The binder, a nanobody, covers a largely helical surface, with adjoining loops, on a phasin domain-containing protein from Nitrospira. All structures and binding effects described here are predicted by computation, and none has been measured in the laboratory.

Target sequence: MAETGLSAATMIDQQVKELDAIATRTIQDFNTTLGTERMGQWKIRTVALLQQHAGQSAADELARKTPGMAFTNDLIEEFTDEVETYRSYLVTLAKRIRAAAPPAAG

Starting nanobody: EVQLVESGGGLVQPGRSLTLSCAASGFTVSDAFNGWYRQAPGKQRELVAAISDDKTKYADSVKGRFTISRDNAKNSIYLQMNSLRPEDTALYYCAAFVITEDYGRLYWGQGTQVTVSS

Structure prediction before any mutation:
Amino acid sequence: MAETGLSAATMIDQQVKELDAIATRTIQDFNTTLGTERMGQWKIRTVALLQQHAGQSAADELARKTPGMAFTNDLIEEFTDEVETYRSYLVTLAKRIRAAAPPAAG
Amino acid sequence: EVQLVESGGGLVQPGRSLTLSCAASGFTVSDAFNGWYRQAPGKQRELVAAISDDKTKYADSVKGRFTISRDNAKNSIYLQMNSLRPEDTALYYCAAFVITEDYGRLYWGQGTQVTVSS
């Protein structure tokens, strides 16, 4: 089983794309109950993938993230704040993994 | 930097029309999910109309009276409001869900006031 930095970073990119699709669909259909359910399922899958490909520390860190306290009565804003919390972590993690990976030799 | 600037609000009599405009910068409106929201005093902010690629959606309370549209050349989103009622009185916000390499975020303008009163 390959645990290369490129493999982990590619998996993280895919999970970010899936989160973006969930967010876009939720905004488009205005169903934050279903969107939050989909995001919860995505989080469980993503934590498992991080454990397998990026290590237990990364998986634990994502698992522990919670959205900040909402200060509005706008359910869309609450939903997108949660999305941003997870997305920001994963984008940063993928960048760190790529920065640590050896360059391809020619 | 993403910016949304609403204009076109004002005081109008019931039955009249207004057009709200939202000038966007820092992203391309055709690549984003855009919407108009409103908040009346003491009430929750609610979706009024939304537009994305090939779809529009309206709150039931405004269907048939309001039309959202997009002008890609001007990078702008519009809300045509016809047959205005006192119940439409609210602060109207332009919103955009913008996904960049670094962020996926819902952005808001500062709002434009619409008051429908005799």

Residues are numbered sequentially along each chain, not by an antibody scheme. Every change is made in the nanobody, and each mutant is compared with the working design, the best sequence up to that point.

F33K places a lysine in CDR1, where the phenylalanine rests against target I27 and Q28. Introduced into this binder, it is a predicted setback for binding. The mutant cannot be placed reliably on the target, but a charge may be costly beside the nonpolar side chain of target I27.

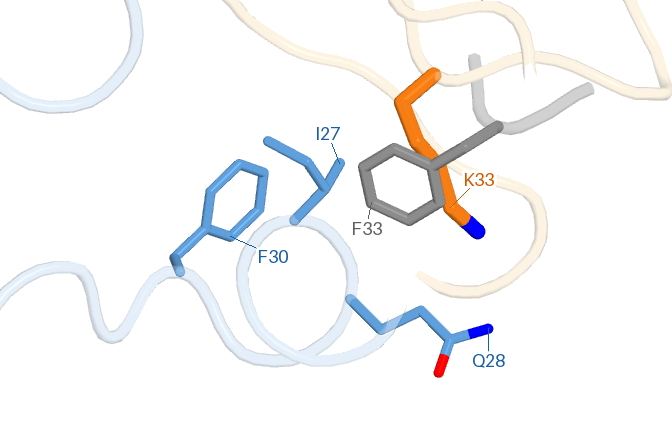
F33K near target I27, Q28 and F30, with the old side chain in gray, the new one in orange and target residues in blue. These views use one predicted model apiece and draw its polar contacts as dashes; only those that persist from model to model count as bonds in the text.

F97I removes a CDR3 ring that lies across target A23, I27 and T80. Predicted affinity for the target worsens. The new contacts are uncertain, though the smaller, branched isoleucine probably cannot span the same three residues.

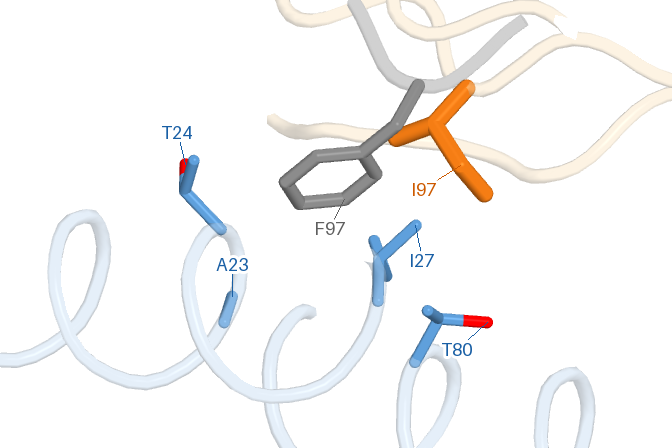
F97I beside target A23, T24, I27 and T80.

F33W enlarges the ring that meets target I27 and Q28. This mutant is predicted to engage the target about as strongly as the working design, and it is not carried forward. The tryptophan contacts target I27 and F30 and donates a hydrogen bond to the I27 backbone. Elsewhere, binder K55 gains a salt bridge with target D29, binder R45 loses one with target D74, and binder L106 moves from target T80 to E77. These gains and losses may cancel.

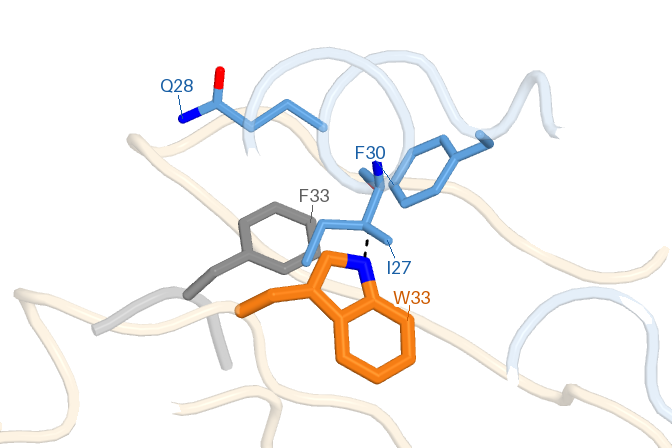
F33W with target I27, Q28 and F30.

F33N exchanges the same ring, over target I27 and Q28, for a small neutral amide. Placed in the working design, it leaves computed binding about where it was, and F33 stays. No dependable pose emerges to explain this tolerance.

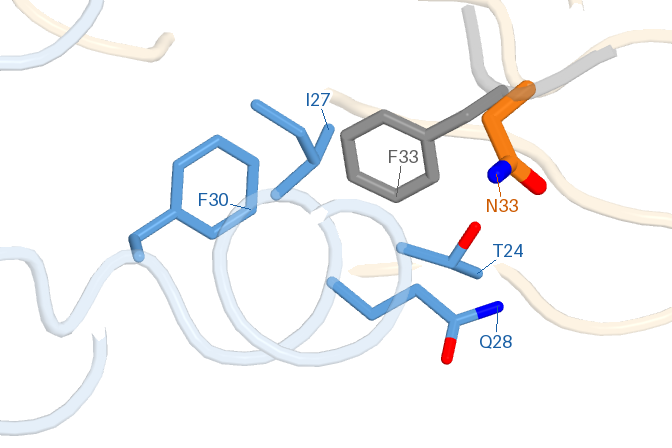
F33N near target T24, I27, Q28 and F30.

F33M offers target I27 and Q28 a flexible nonpolar chain in place of the ring. The change is a setback for modelled binding. Its contacts are unresolved, but since asparagine is tolerated and methionine is not, hydrophobicity alone does not appear to govern this position.

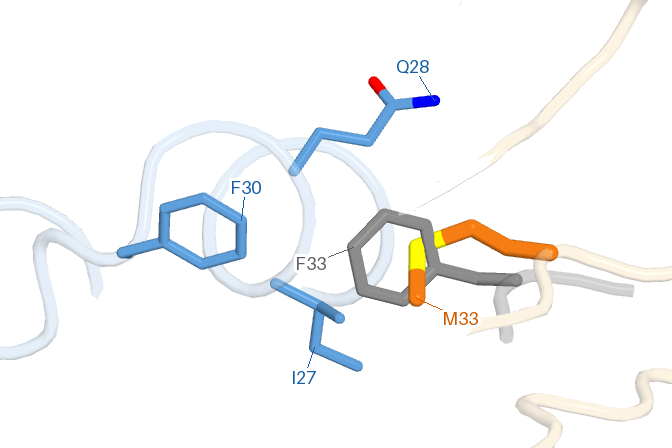
F33M beside target I27, Q28 and F30.

I99R puts a positive charge in CDR3, where the isoleucine leans on target D20. Computed affinity falls. The mutant has no well-defined pose, so there is no evidence of the salt bridge that an arginine near an aspartate might suggest.

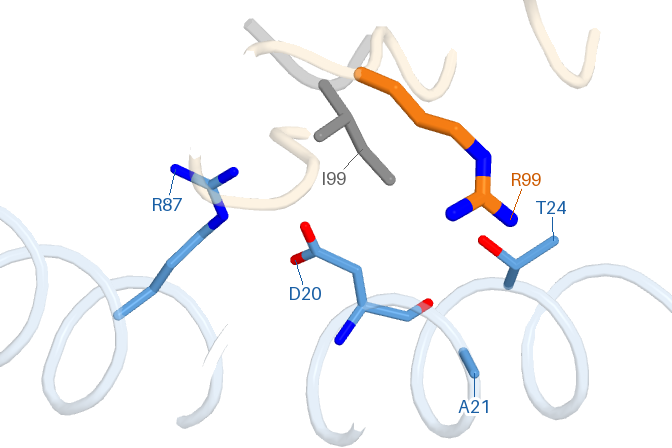
I99R laid onto the earlier design's pose, with target D20, A21, T24 and R87.

K57V shortens a CDR2 lysine that hydrogen-bonds to the backbone of target D29 and lies against target F30. The mutant is expected to engage the target less strongly than the working design. Its placement is uncertain, but the valine side chain cannot form that hydrogen bond and may be too short to cover the ring.

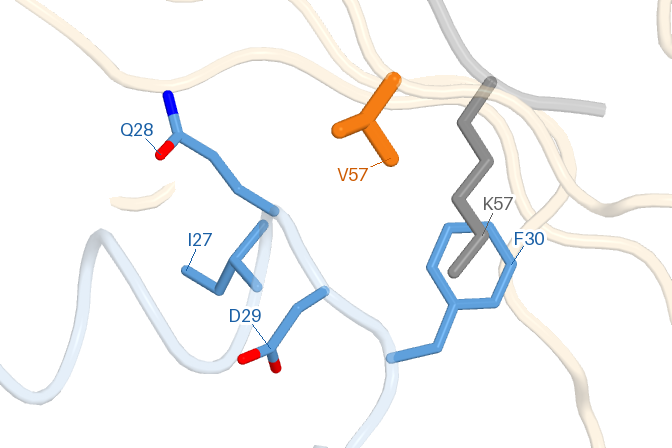
K57V with target I27, Q28, D29 and F30.

K57L substitutes leucine for the same lysine, which touches target D29 and F30. In the working design, it produces a large favorable shift in predicted binding and is carried forward. L57 gives up the hydrogen bond but keeps the contact with target F30, and the nanobody settles into a different pose. Binder F33 now reaches target I76, while binder Y37 packs against and hydrogen-bonds to target D74, which loses its salt bridge to binder R45. Leucine is longer than valine and branches farther from the backbone, so it plausibly fits the ring better while avoiding the cost of partly burying a charge. The rearranged contacts may also contribute.

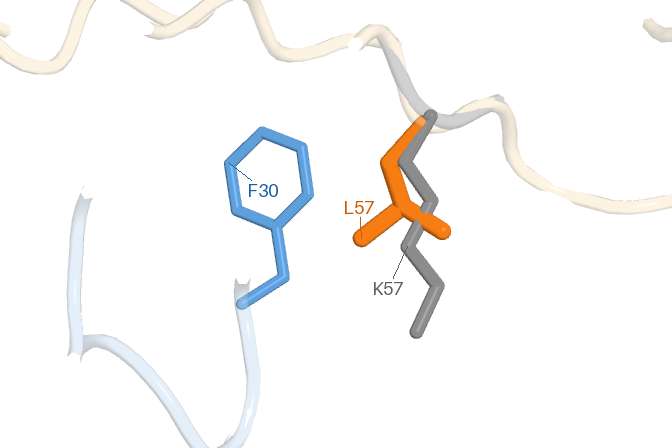
K57L against target F30, with the old binder laid onto the new pose.

Y103S removes a CDR3 ring that, in the K57L design, rests on target E84. Introduced into this binder, it is a predicted improvement, and the working design becomes K57L/Y103S. The serine only grazes target E84 and R87, so added contact does not explain the gain. A small polar residue may simply be easier to accommodate beside these charged side chains.

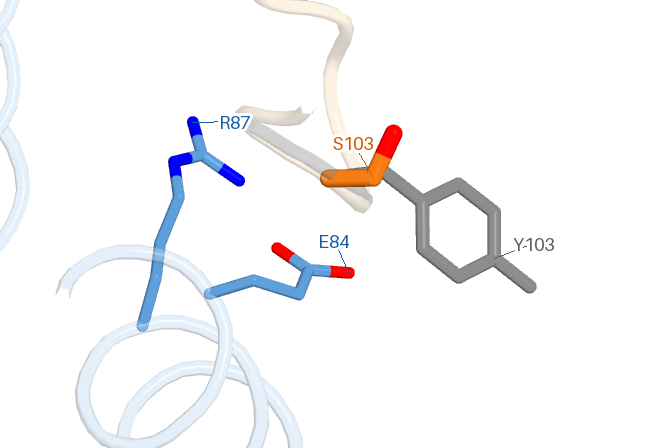
Y103S near target E84 and R87.

I51V trims one carbon from a CDR2 residue that makes only marginal contact with target F30. Predicted affinity worsens. The valine is just as peripheral, and binder D53 even gains a hydrogen bond to target Q28. The contacts do not account for the loss, which may instead reflect packing within the nanobody.

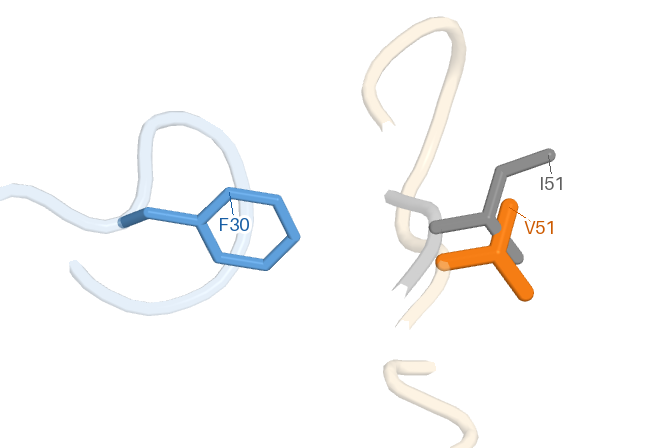
I51V with target F30.

E101P introduces a rigid residue where the CDR3 backbone hydrogen-bonds to target R87. The mutant is modelled to engage the target about as strongly as the working design, which keeps E101. The hydrogen bond survives, although binder S52 no longer rests on target Q28. This position seems to act mainly through its backbone, with little need for the negative charge.

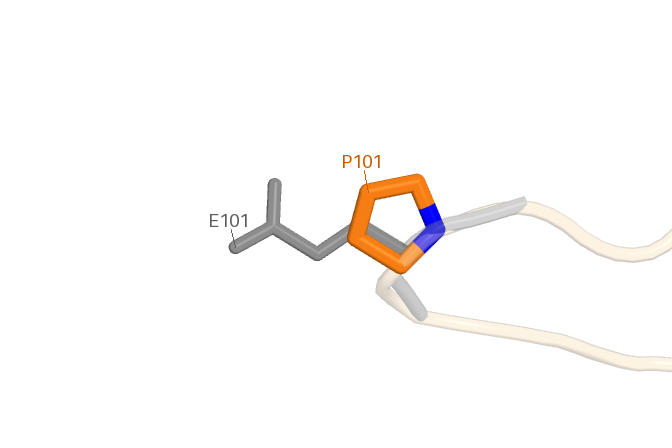
E101P, with no target residue close enough to be drawn.

I99V shortens the side chain that leans on target D20. Placed in the working design, it causes a large unfavorable shift in computed binding. The valine merely brushes target D20 and R87, which suggests that isoleucine's extra carbon is needed for a close fit.

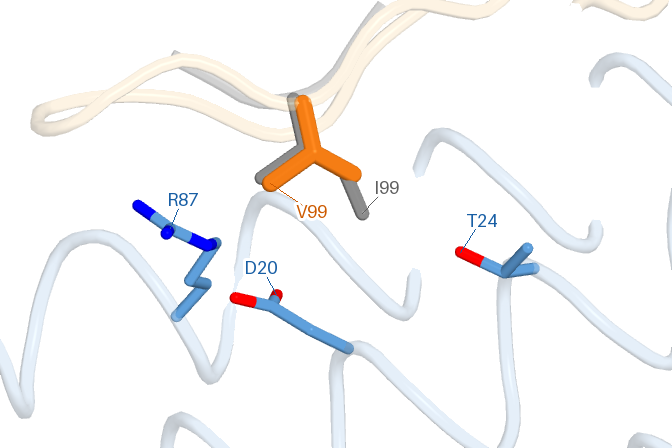
I99V beside target D20, T24 and R87.

A50F adds a ring to the CDR2 alanine that sits against target F30. The change is a major predicted setback for binding. No reliable pose is found, and a likely reason is that the phenylalanine occupies space the target's own ring needs.

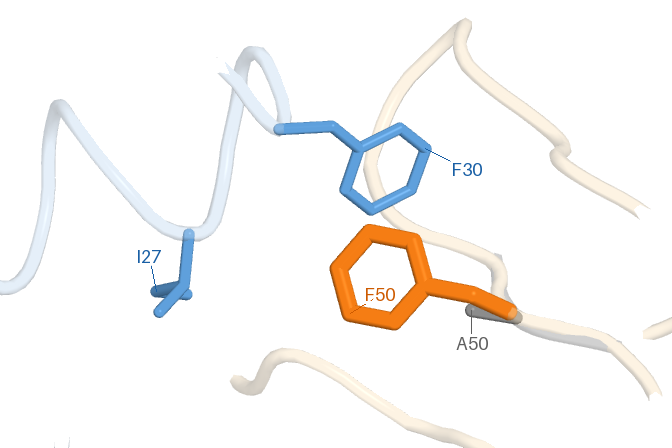
A50F laid onto the earlier design's pose, with target I27 and F30.

I99K replaces the isoleucine against target D20 with a long, positively charged chain. Predicted affinity drops sharply, and the mutant's contacts cannot be assigned. Together with the arginine and valine results, this suggests that a nonpolar side chain of matching size matters more here than a complementary charge.

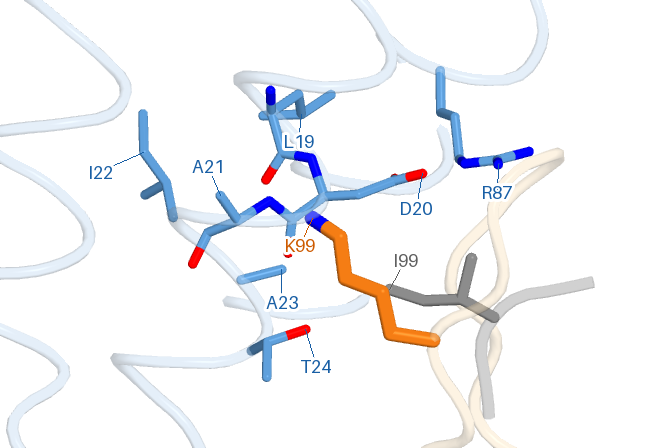
I99K laid onto the earlier design's pose, with target L19 through T24 and R87.

D102G deletes the CDR3 carboxylate that forms a salt bridge with target K95. This mutant is predicted to engage the target less strongly than the working design. The glycine only skims target E84 and R87, while binder Q44 gains a contact with target T72. Losing the charge pair is the simplest explanation, and a more flexible loop may add to the cost.

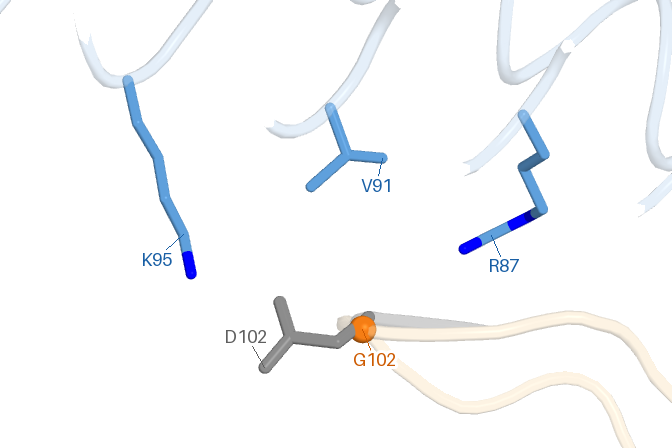
D102G near target R87, V91 and K95.

F33V removes the CDR1 ring, which in the working design contacts target I27, F30 and I76. It shifts modelled binding unfavorably. The valine meets only target I27 and Q28. Binder Y37 moves from target D74 to F30, binder A50 loses target F30, binder R45 regains its salt bridge with target D74, and binder Q44 meets target N73. Several contact changes that came with K57L are thus reversed, so the ring may help to hold that arrangement.

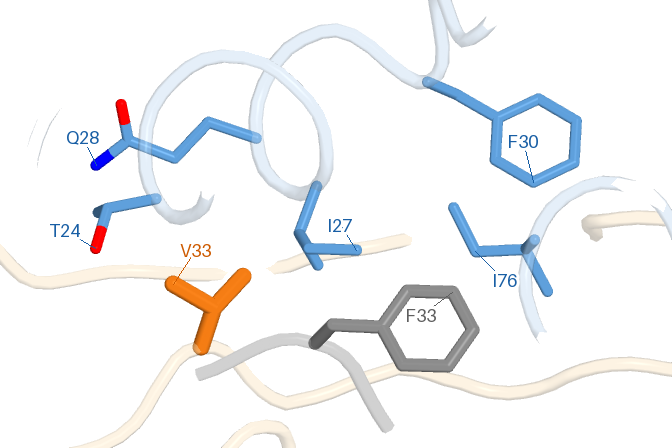
F33V with target T24, I27, Q28, F30 and I76.

The best design overall is K57L/Y103S. It is predicted to bind far better than the starting nanobody, and its interface is modelled with moderate confidence.

Final sequence: EVQLVESGGGLVQPGRSLTLSCAASGFTVSDAFNGWYRQAPGKQRELVAAISDDKTLYADSVKGRFTISRDNAKNSIYLQMNSLRPEDTALYYCAAFVITEDSGRLYWGQGTQVTVSS

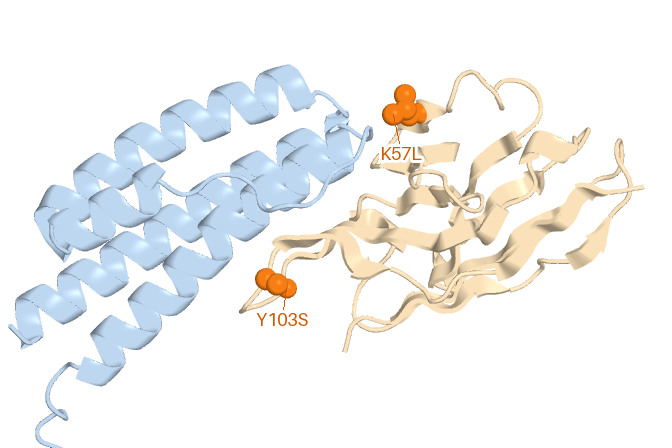
The final complex, with the target in pale blue, the binder in pale orange and the side chains changed by K57L/Y103S as orange spheres.

The predictions favor a binder that fits closely around target I27 and F30. In the nanobody, this means leucine rather than lysine or valine at 57, a small residue such as alanine at 50, and phenylalanine rather than isoleucine at 97. Binder position 33 follows no simple rule: phenylalanine serves well, tryptophan and asparagine match it in the starting design, and lysine, methionine and valine fall short where tried. Framework residues Y37 and R45 add polar contacts to target D74 and E77, although neither is tested by a change.

Along the target's charged helical surface, the predictions favor isoleucine at binder 99 against target D20, aspartate at binder 102 opposite target K95, and serine over tyrosine at binder 103. The backbone of binder 100 and 101 hydrogen-bonds to target R87, and proline is tolerated at 101. The changes to avoid in the binder are added bulk at 50, a long positive side chain at 99, loss of the carboxylate at 102, and even the seemingly mild shortening of I51 or I99 to valine.